Engineer: The target is a high-potential iron-sulfur protein from Burkholderiales: MQASRRHFMIIAASLASTAMLSKESWADAPVLSESDPTAQALGYKADASQVDKTKYPKYQTGQVCINCQLYQGKPGSANGPCPIYGGKLVNAKGWCSAYVKKT

The starting design is an 89-residue minibinder: SSSSSAKEILEKQKDFLEKVIELYKKAGKKPPKEFYLLIKVIDSMLEDPDDEKVAKVIKKQIKKLARKYVLKDGIDIEEYEEAEDKLDD

How does it sit?

Analyst: Its second and third helices face the target. On helix 2, Glu34 reaches target Gln72 and Pro83, while Leu38, Lys40, Val41 and Ser44 cover target loop residues Gln69, Leu70 and Val100. On helix 3, Val57, Ile58 and Gln61 meet target Thr38, Ala41, Leu42 and Ile84. All structures and binding changes here are computed by a model, not measured.

Engineer: The first round swaps binder glutamine 61 to phenylalanine. What happens?

Analyst: Gln61 rests against target Thr38 and Ile84 and hydrogen-bonds to the Ile84 backbone. Predicted binding is far weaker, and the binder can no longer be placed reliably. Phenylalanine cannot make that bond, and its ring may be too bulky.

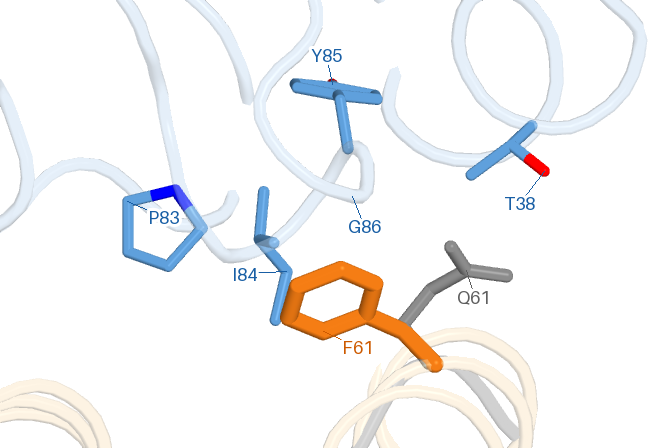
Glutamine 61 to phenylalanine, overlaid on the earlier pose, with the old side chain gray, the new one orange and target residues, including Thr38 and Ile84, blue. The close-ups each come from a single predicted structure, whose polar contacts are dashed; only those that persist from model to model count as bonds in the text.

Engineer: What about lysine 33 to threonine with glutamate 34 to tyrosine?

Analyst: Lys33 grazes target Gln72, while Glu34 hydrogen-bonds to it and touches target Pro83. The calculation disfavors the pair. Thr33 makes no lasting contact, and Tyr34 lies against target Glu24, Trp26, Gln72 and Pro83 without the hydrogen bond. Broader contact may not repay that loss, though either swap could be responsible.

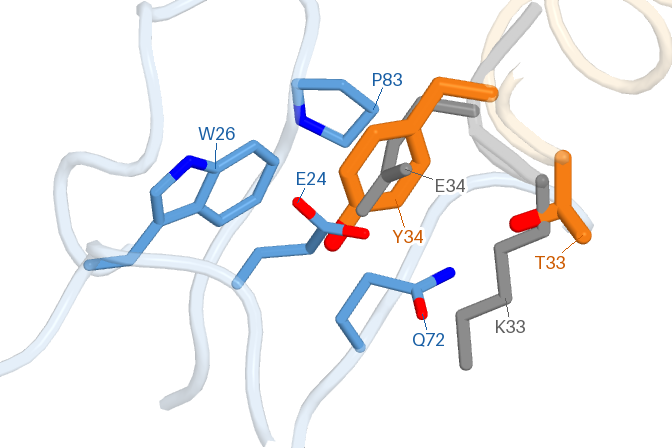
Lysine 33 to threonine and glutamate 34 to tyrosine, with target Glu24, Trp26, Gln72 and Pro83.

Engineer: And leucine 65 to phenylalanine with lysine 68 to valine?

Analyst: These helix 3 residues brush target Pro83 and Gly86, respectively. The modelled interface deteriorates sharply. Phe65 presses on target Pro83 and Val68 skims target Trp26. Among other shifts, binder Glu34 loses target Pro83 and binder Ser44 loses target Val100, suggesting that the pair disturbs how the binder sits.

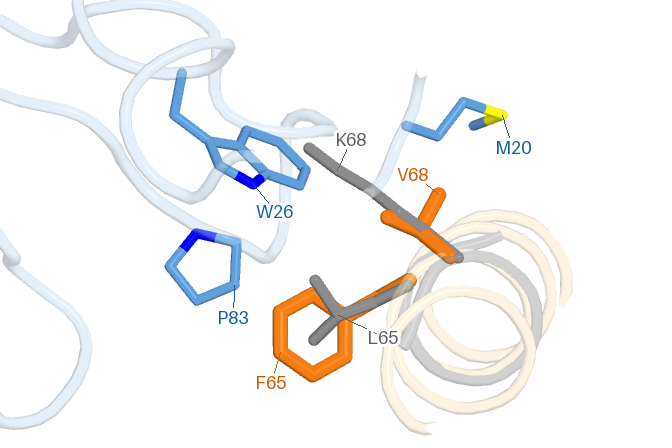
Leucine 65 to phenylalanine and lysine 68 to valine, with target Met20, Trp26 and Pro83.

Engineer: How does valine 57 to threonine fare?

Analyst: Val57 sits against Ala41 and Leu42 on a target helix. Predicted binding is stronger, so this becomes the working design. Thr57 keeps both contacts, while binder Val41, Lys53 and Val54 gain target Ala98, Ala41 and Ser97, respectively. Threonine has valine's branched shape with a hydroxyl replacing one methyl, which perhaps lets the helices settle more favorably.

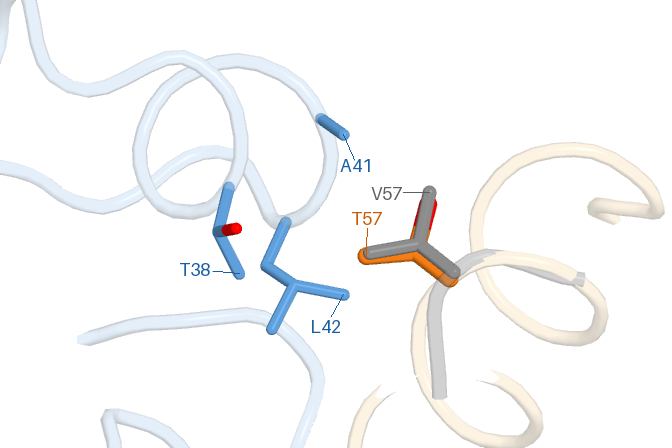
Valine 57 to threonine, with target Thr38, Ala41 and Leu42.

Engineer: What comes of isoleucine 58 to tryptophan?

Analyst: Ile58 now touches target Leu42 and Ile84. The swap is strongly disfavored by the calculation. Trp58 keeps Ile84 but trades Leu42 for target Ala98, and binder Glu34 loses its hydrogen bond. The large ring probably pushes the surfaces out of register.

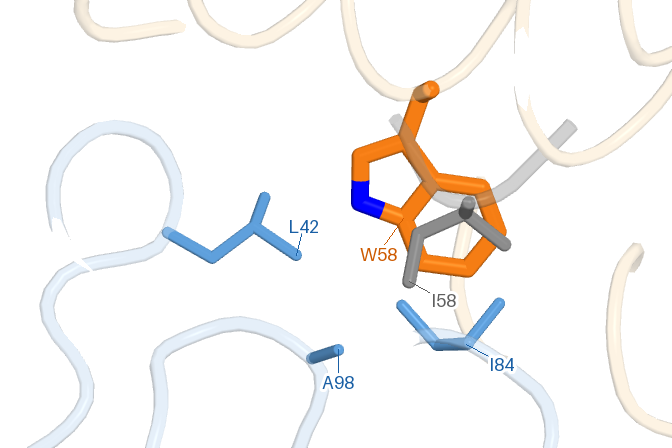
Isoleucine 58 to tryptophan, with target Leu42, Ile84 and Ala98.

Engineer: And isoleucine 77 to methionine, on helix 4?

Analyst: Ile77 leans on target Ile10. Predicted binding is about the same, and the swap is not kept. Met77 has no persistent partner, so that contact seems dispensable.

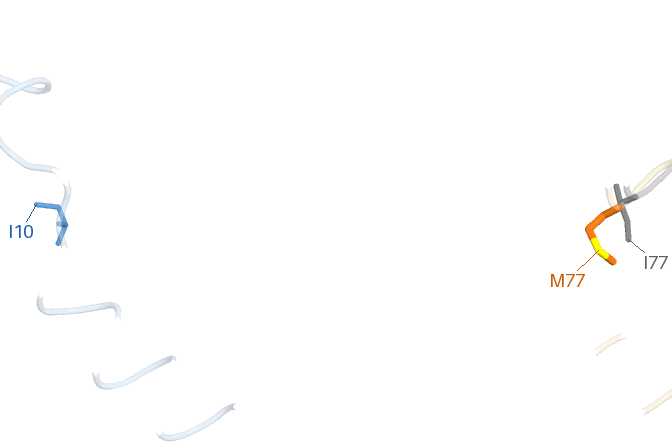
Isoleucine 77 to methionine, with target Ile10.

Engineer: This round pairs glutamine 61 to threonine with glutamate 78 to isoleucine. What follows?

Analyst: Gln61 holds target Thr38 and Ile84, while Glu78 just reaches target His7 and Ile10. The pair is expected to hurt. Thr61 touches only Ile84, without the backbone bond, and Ile78 has no stable contact. Both replacements tried for Gln61 plausibly lack its long polar reach, though the second swap may contribute here.

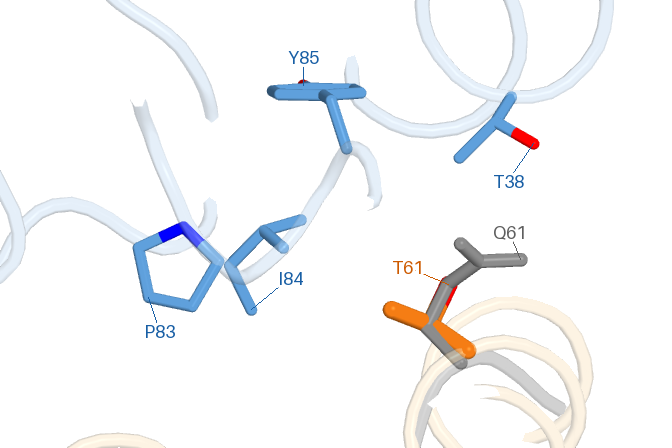
Glutamine 61 to threonine, with target Thr38, Pro83, Ile84 and Tyr85.

Engineer: What about leucine 38 to phenylalanine with valine 41 to methionine?

Analyst: Leu38 now only grazes target Leu70 and Ile84, and Val41 meets target Leu70, Ala98 and Val100. The modelled interface improves, and both swaps join the working design. Phe38 covers target Leu70, Pro83 and Ile84, and Met41 spans target Leu70, Ile84 and Ala98. Binder Leu37 also gains target Gln69, and binder Asp50 forms a salt bridge with target Lys58. The larger side chains likely fill this hydrophobic patch better, but neither can be credited alone.

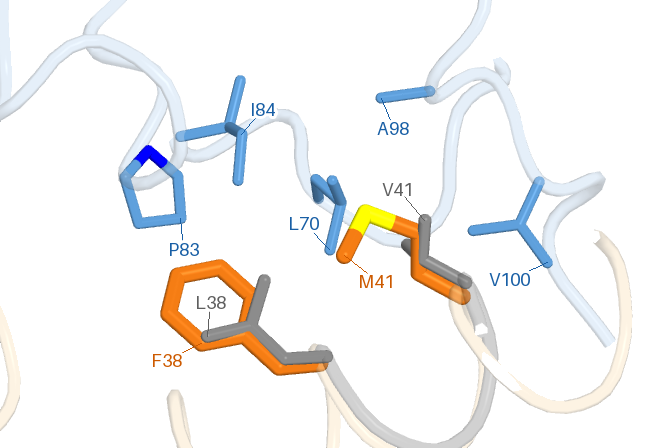
Leucine 38 to phenylalanine and valine 41 to methionine, with target Leu70, Pro83, Ile84, Ala98 and Val100.

Engineer: And leucine 71 to lysine?

Analyst: Leu71 has no regular partner on the target. Predicted binding is weaker. Lys71 has none either, so the contacts offer no explanation.

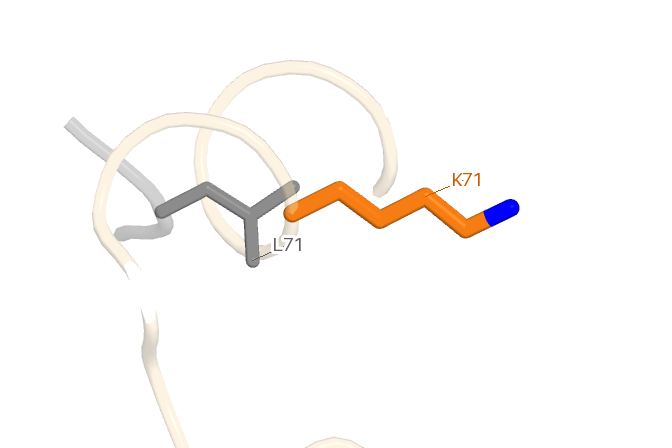
Leucine 71 to lysine, with no target residue close enough to draw.

Engineer: How about glutamate 22 to aspartate with tyrosine 80 to leucine?

Analyst: Neither original residue consistently touches the target. The calculation disfavors this pair. The replacements also stay off the interface, so any cause, perhaps within the binder's own fold, is a guess.

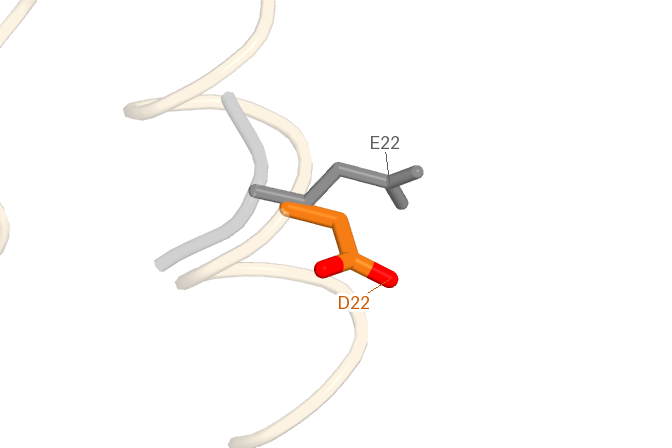
Glutamate 22 to aspartate, with no target residue nearby.

Engineer: What do methionine 45 to histidine and valine 54 to isoleucine do?

Analyst: Met45 skims target Lys58 and Ser97, and Val54 skims target Ala41, Leu42 and Ser97. Predicted binding holds level, and neither is kept. His45 hydrogen-bonds to the Ser97 backbone, Ile54 remains loosely engaged, and the backbone of binder Asp48 bonds to target Lys58. However, binder Ile58 loses both its contacts, so gains and losses may cancel.

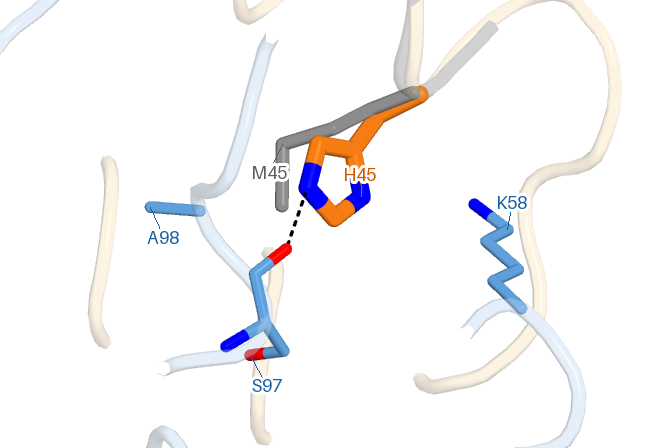
Methionine 45 to histidine, with target Lys58, Ser97 and Ala98.

Engineer: And aspartate 15 to lysine with leucine 46 to isoleucine?

Analyst: Both start without lasting target contacts. The modelled interface deteriorates. Neither new residue gains any, but binder Phe38 loses target Leu70 while binder Leu65 picks up target Ile84, hinting at an indirect shift.

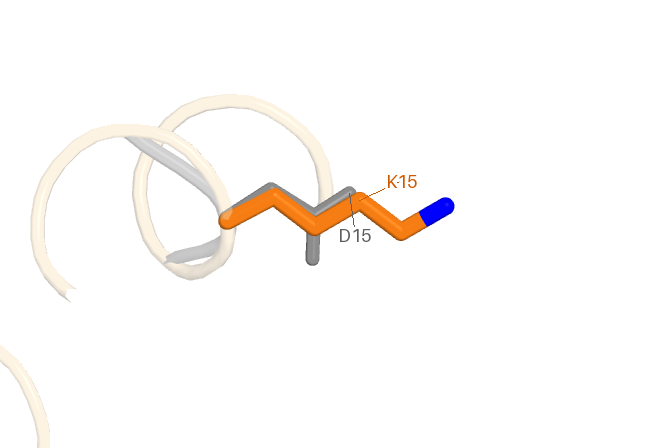
Aspartate 15 to lysine, with no target residue in range.

Engineer: What happens with serine 44 to lysine?

Analyst: Ser44 lies against target Val100. This swap is expected to hurt. Lys44 keeps that contact and binder Gln61 gains a hydrogen bond to target Thr38, but binder Ile58 loses target Leu42. A long, charged side chain probably suits this nonpolar spot poorly.

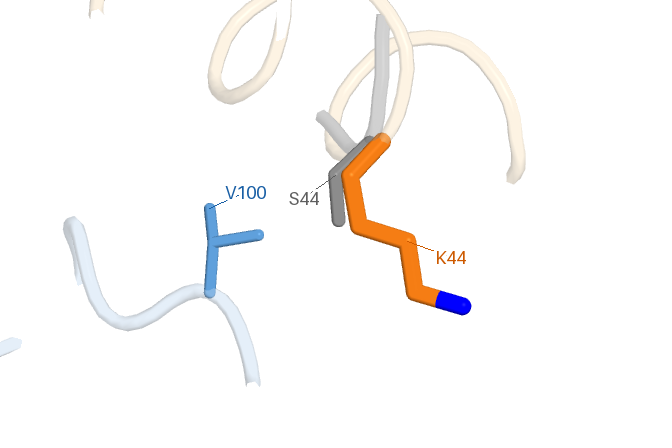
Serine 44 to lysine, with target Val100.

Engineer: And aspartate 15 to lysine by itself?

Analyst: Asp15 sits away from the interface. The calculation is essentially indifferent, and the working design stands. Lys15 also finds no partner. That points to leucine 46 to isoleucine, alone or in combination, as the earlier pair's likely problem.

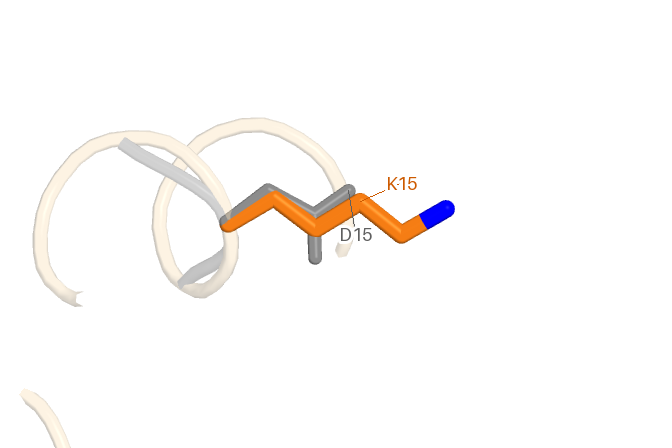
Aspartate 15 to lysine alone, with no target residue nearby.

Engineer: How does lysine 40 to threonine do?

Analyst: Lys40 rests on target Gln69. Predicted binding hardly moves, so lysine stays. Thr40 only brushes target Gln69 and Val100, and binder Leu37 loses Gln69. New contacts from binder Met45 and Val54 may compensate.

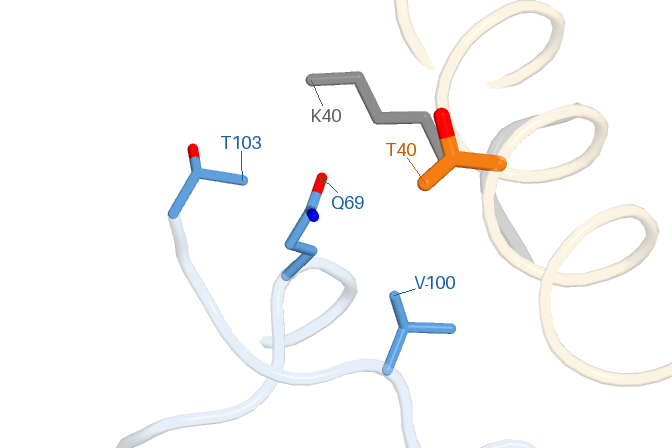
Lysine 40 to threonine, with target Gln69, Val100 and Thr103.

Engineer: What about methionine 41 to leucine with isoleucine 58 to leucine?

Analyst: Met41 touches target Leu70, Ile84 and Ala98, and Ile58 touches target Leu42 and Ile84. Predicted binding weakens. Leu41 adds target Val100, but Leu58 loses target Leu42 and binder Phe38 loses target Leu70. All these side chains are hydrophobic, so shape seems to matter, though the two effects cannot be separated.

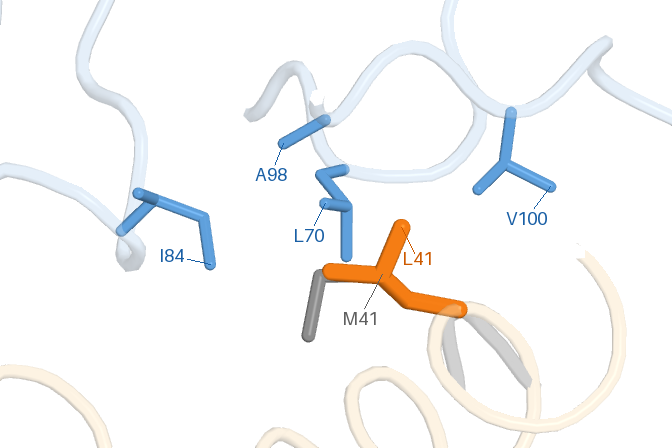
Methionine 41 to leucine, with target Leu70, Ile84, Ala98 and Val100.

Engineer: And serine 5 to glutamate?

Analyst: Ser5 lies in a loop with no settled target contact. The swap is expected to make little difference and is dropped. Glu5 stays unengaged, and a new backbone hydrogen bond from binder Asp48 to target Lys58 brings no evident benefit.

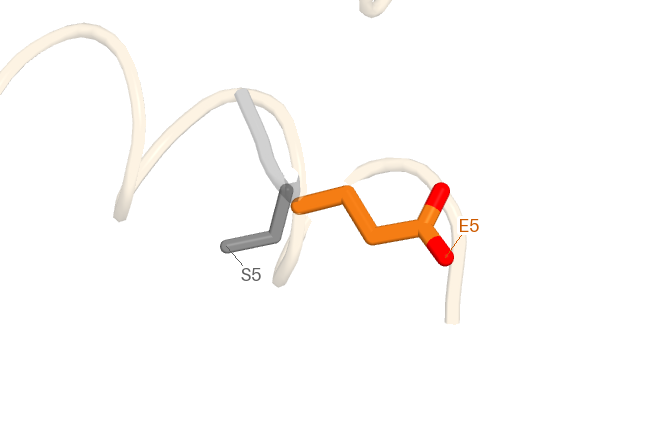
Serine 5 to glutamate, with no target residue close by.

Engineer: Which design comes out best overall?

Analyst: The one carrying valine 57 to threonine, leucine 38 to phenylalanine and valine 41 to methionine: SSSSSAKEILEKQKDFLEKVIELYKKAGKKPPKEFYLFIKMIDSMLEDPDDEKVAKTIKKQIKKLARKYVLKDGIDIEEYEEAEDKLDD

Its predicted binding is far stronger than the starting design's, and its interface is modelled with confidence.

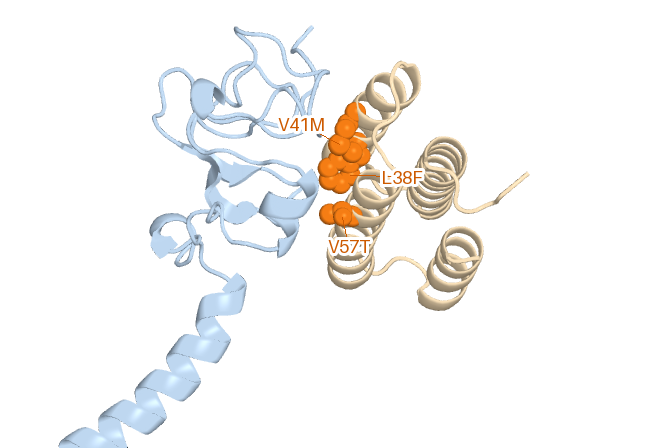
The final complex, with the target pale blue, the binder pale orange and the changed side chains as orange spheres.

Engineer: So what does this target want from a binder?

Analyst: The predictions favor generous hydrophobic cover of target Leu70, Pro83, Ile84 and Ala98, supplied jointly by binder Phe38 and Met41. On helix 3 they favor compact, branched side chains, with Thr57 against target Ala41 and Leu42, and Ile58 bridging target Leu42 and Ile84. Polar links surround this center: binder Gln61 to the target Ile84 backbone, binder Glu34 to target Gln72, and binder Asp50 to target Lys58.

They disfavor large aromatics at binder positions 58 and 61, and lysine at 44 or 71. Paired swaps also suggest caution with aromatics at 34 and 65, and with changing Leu46. Extra contacts are not expected to help when they cost the existing packing or hydrogen bonds.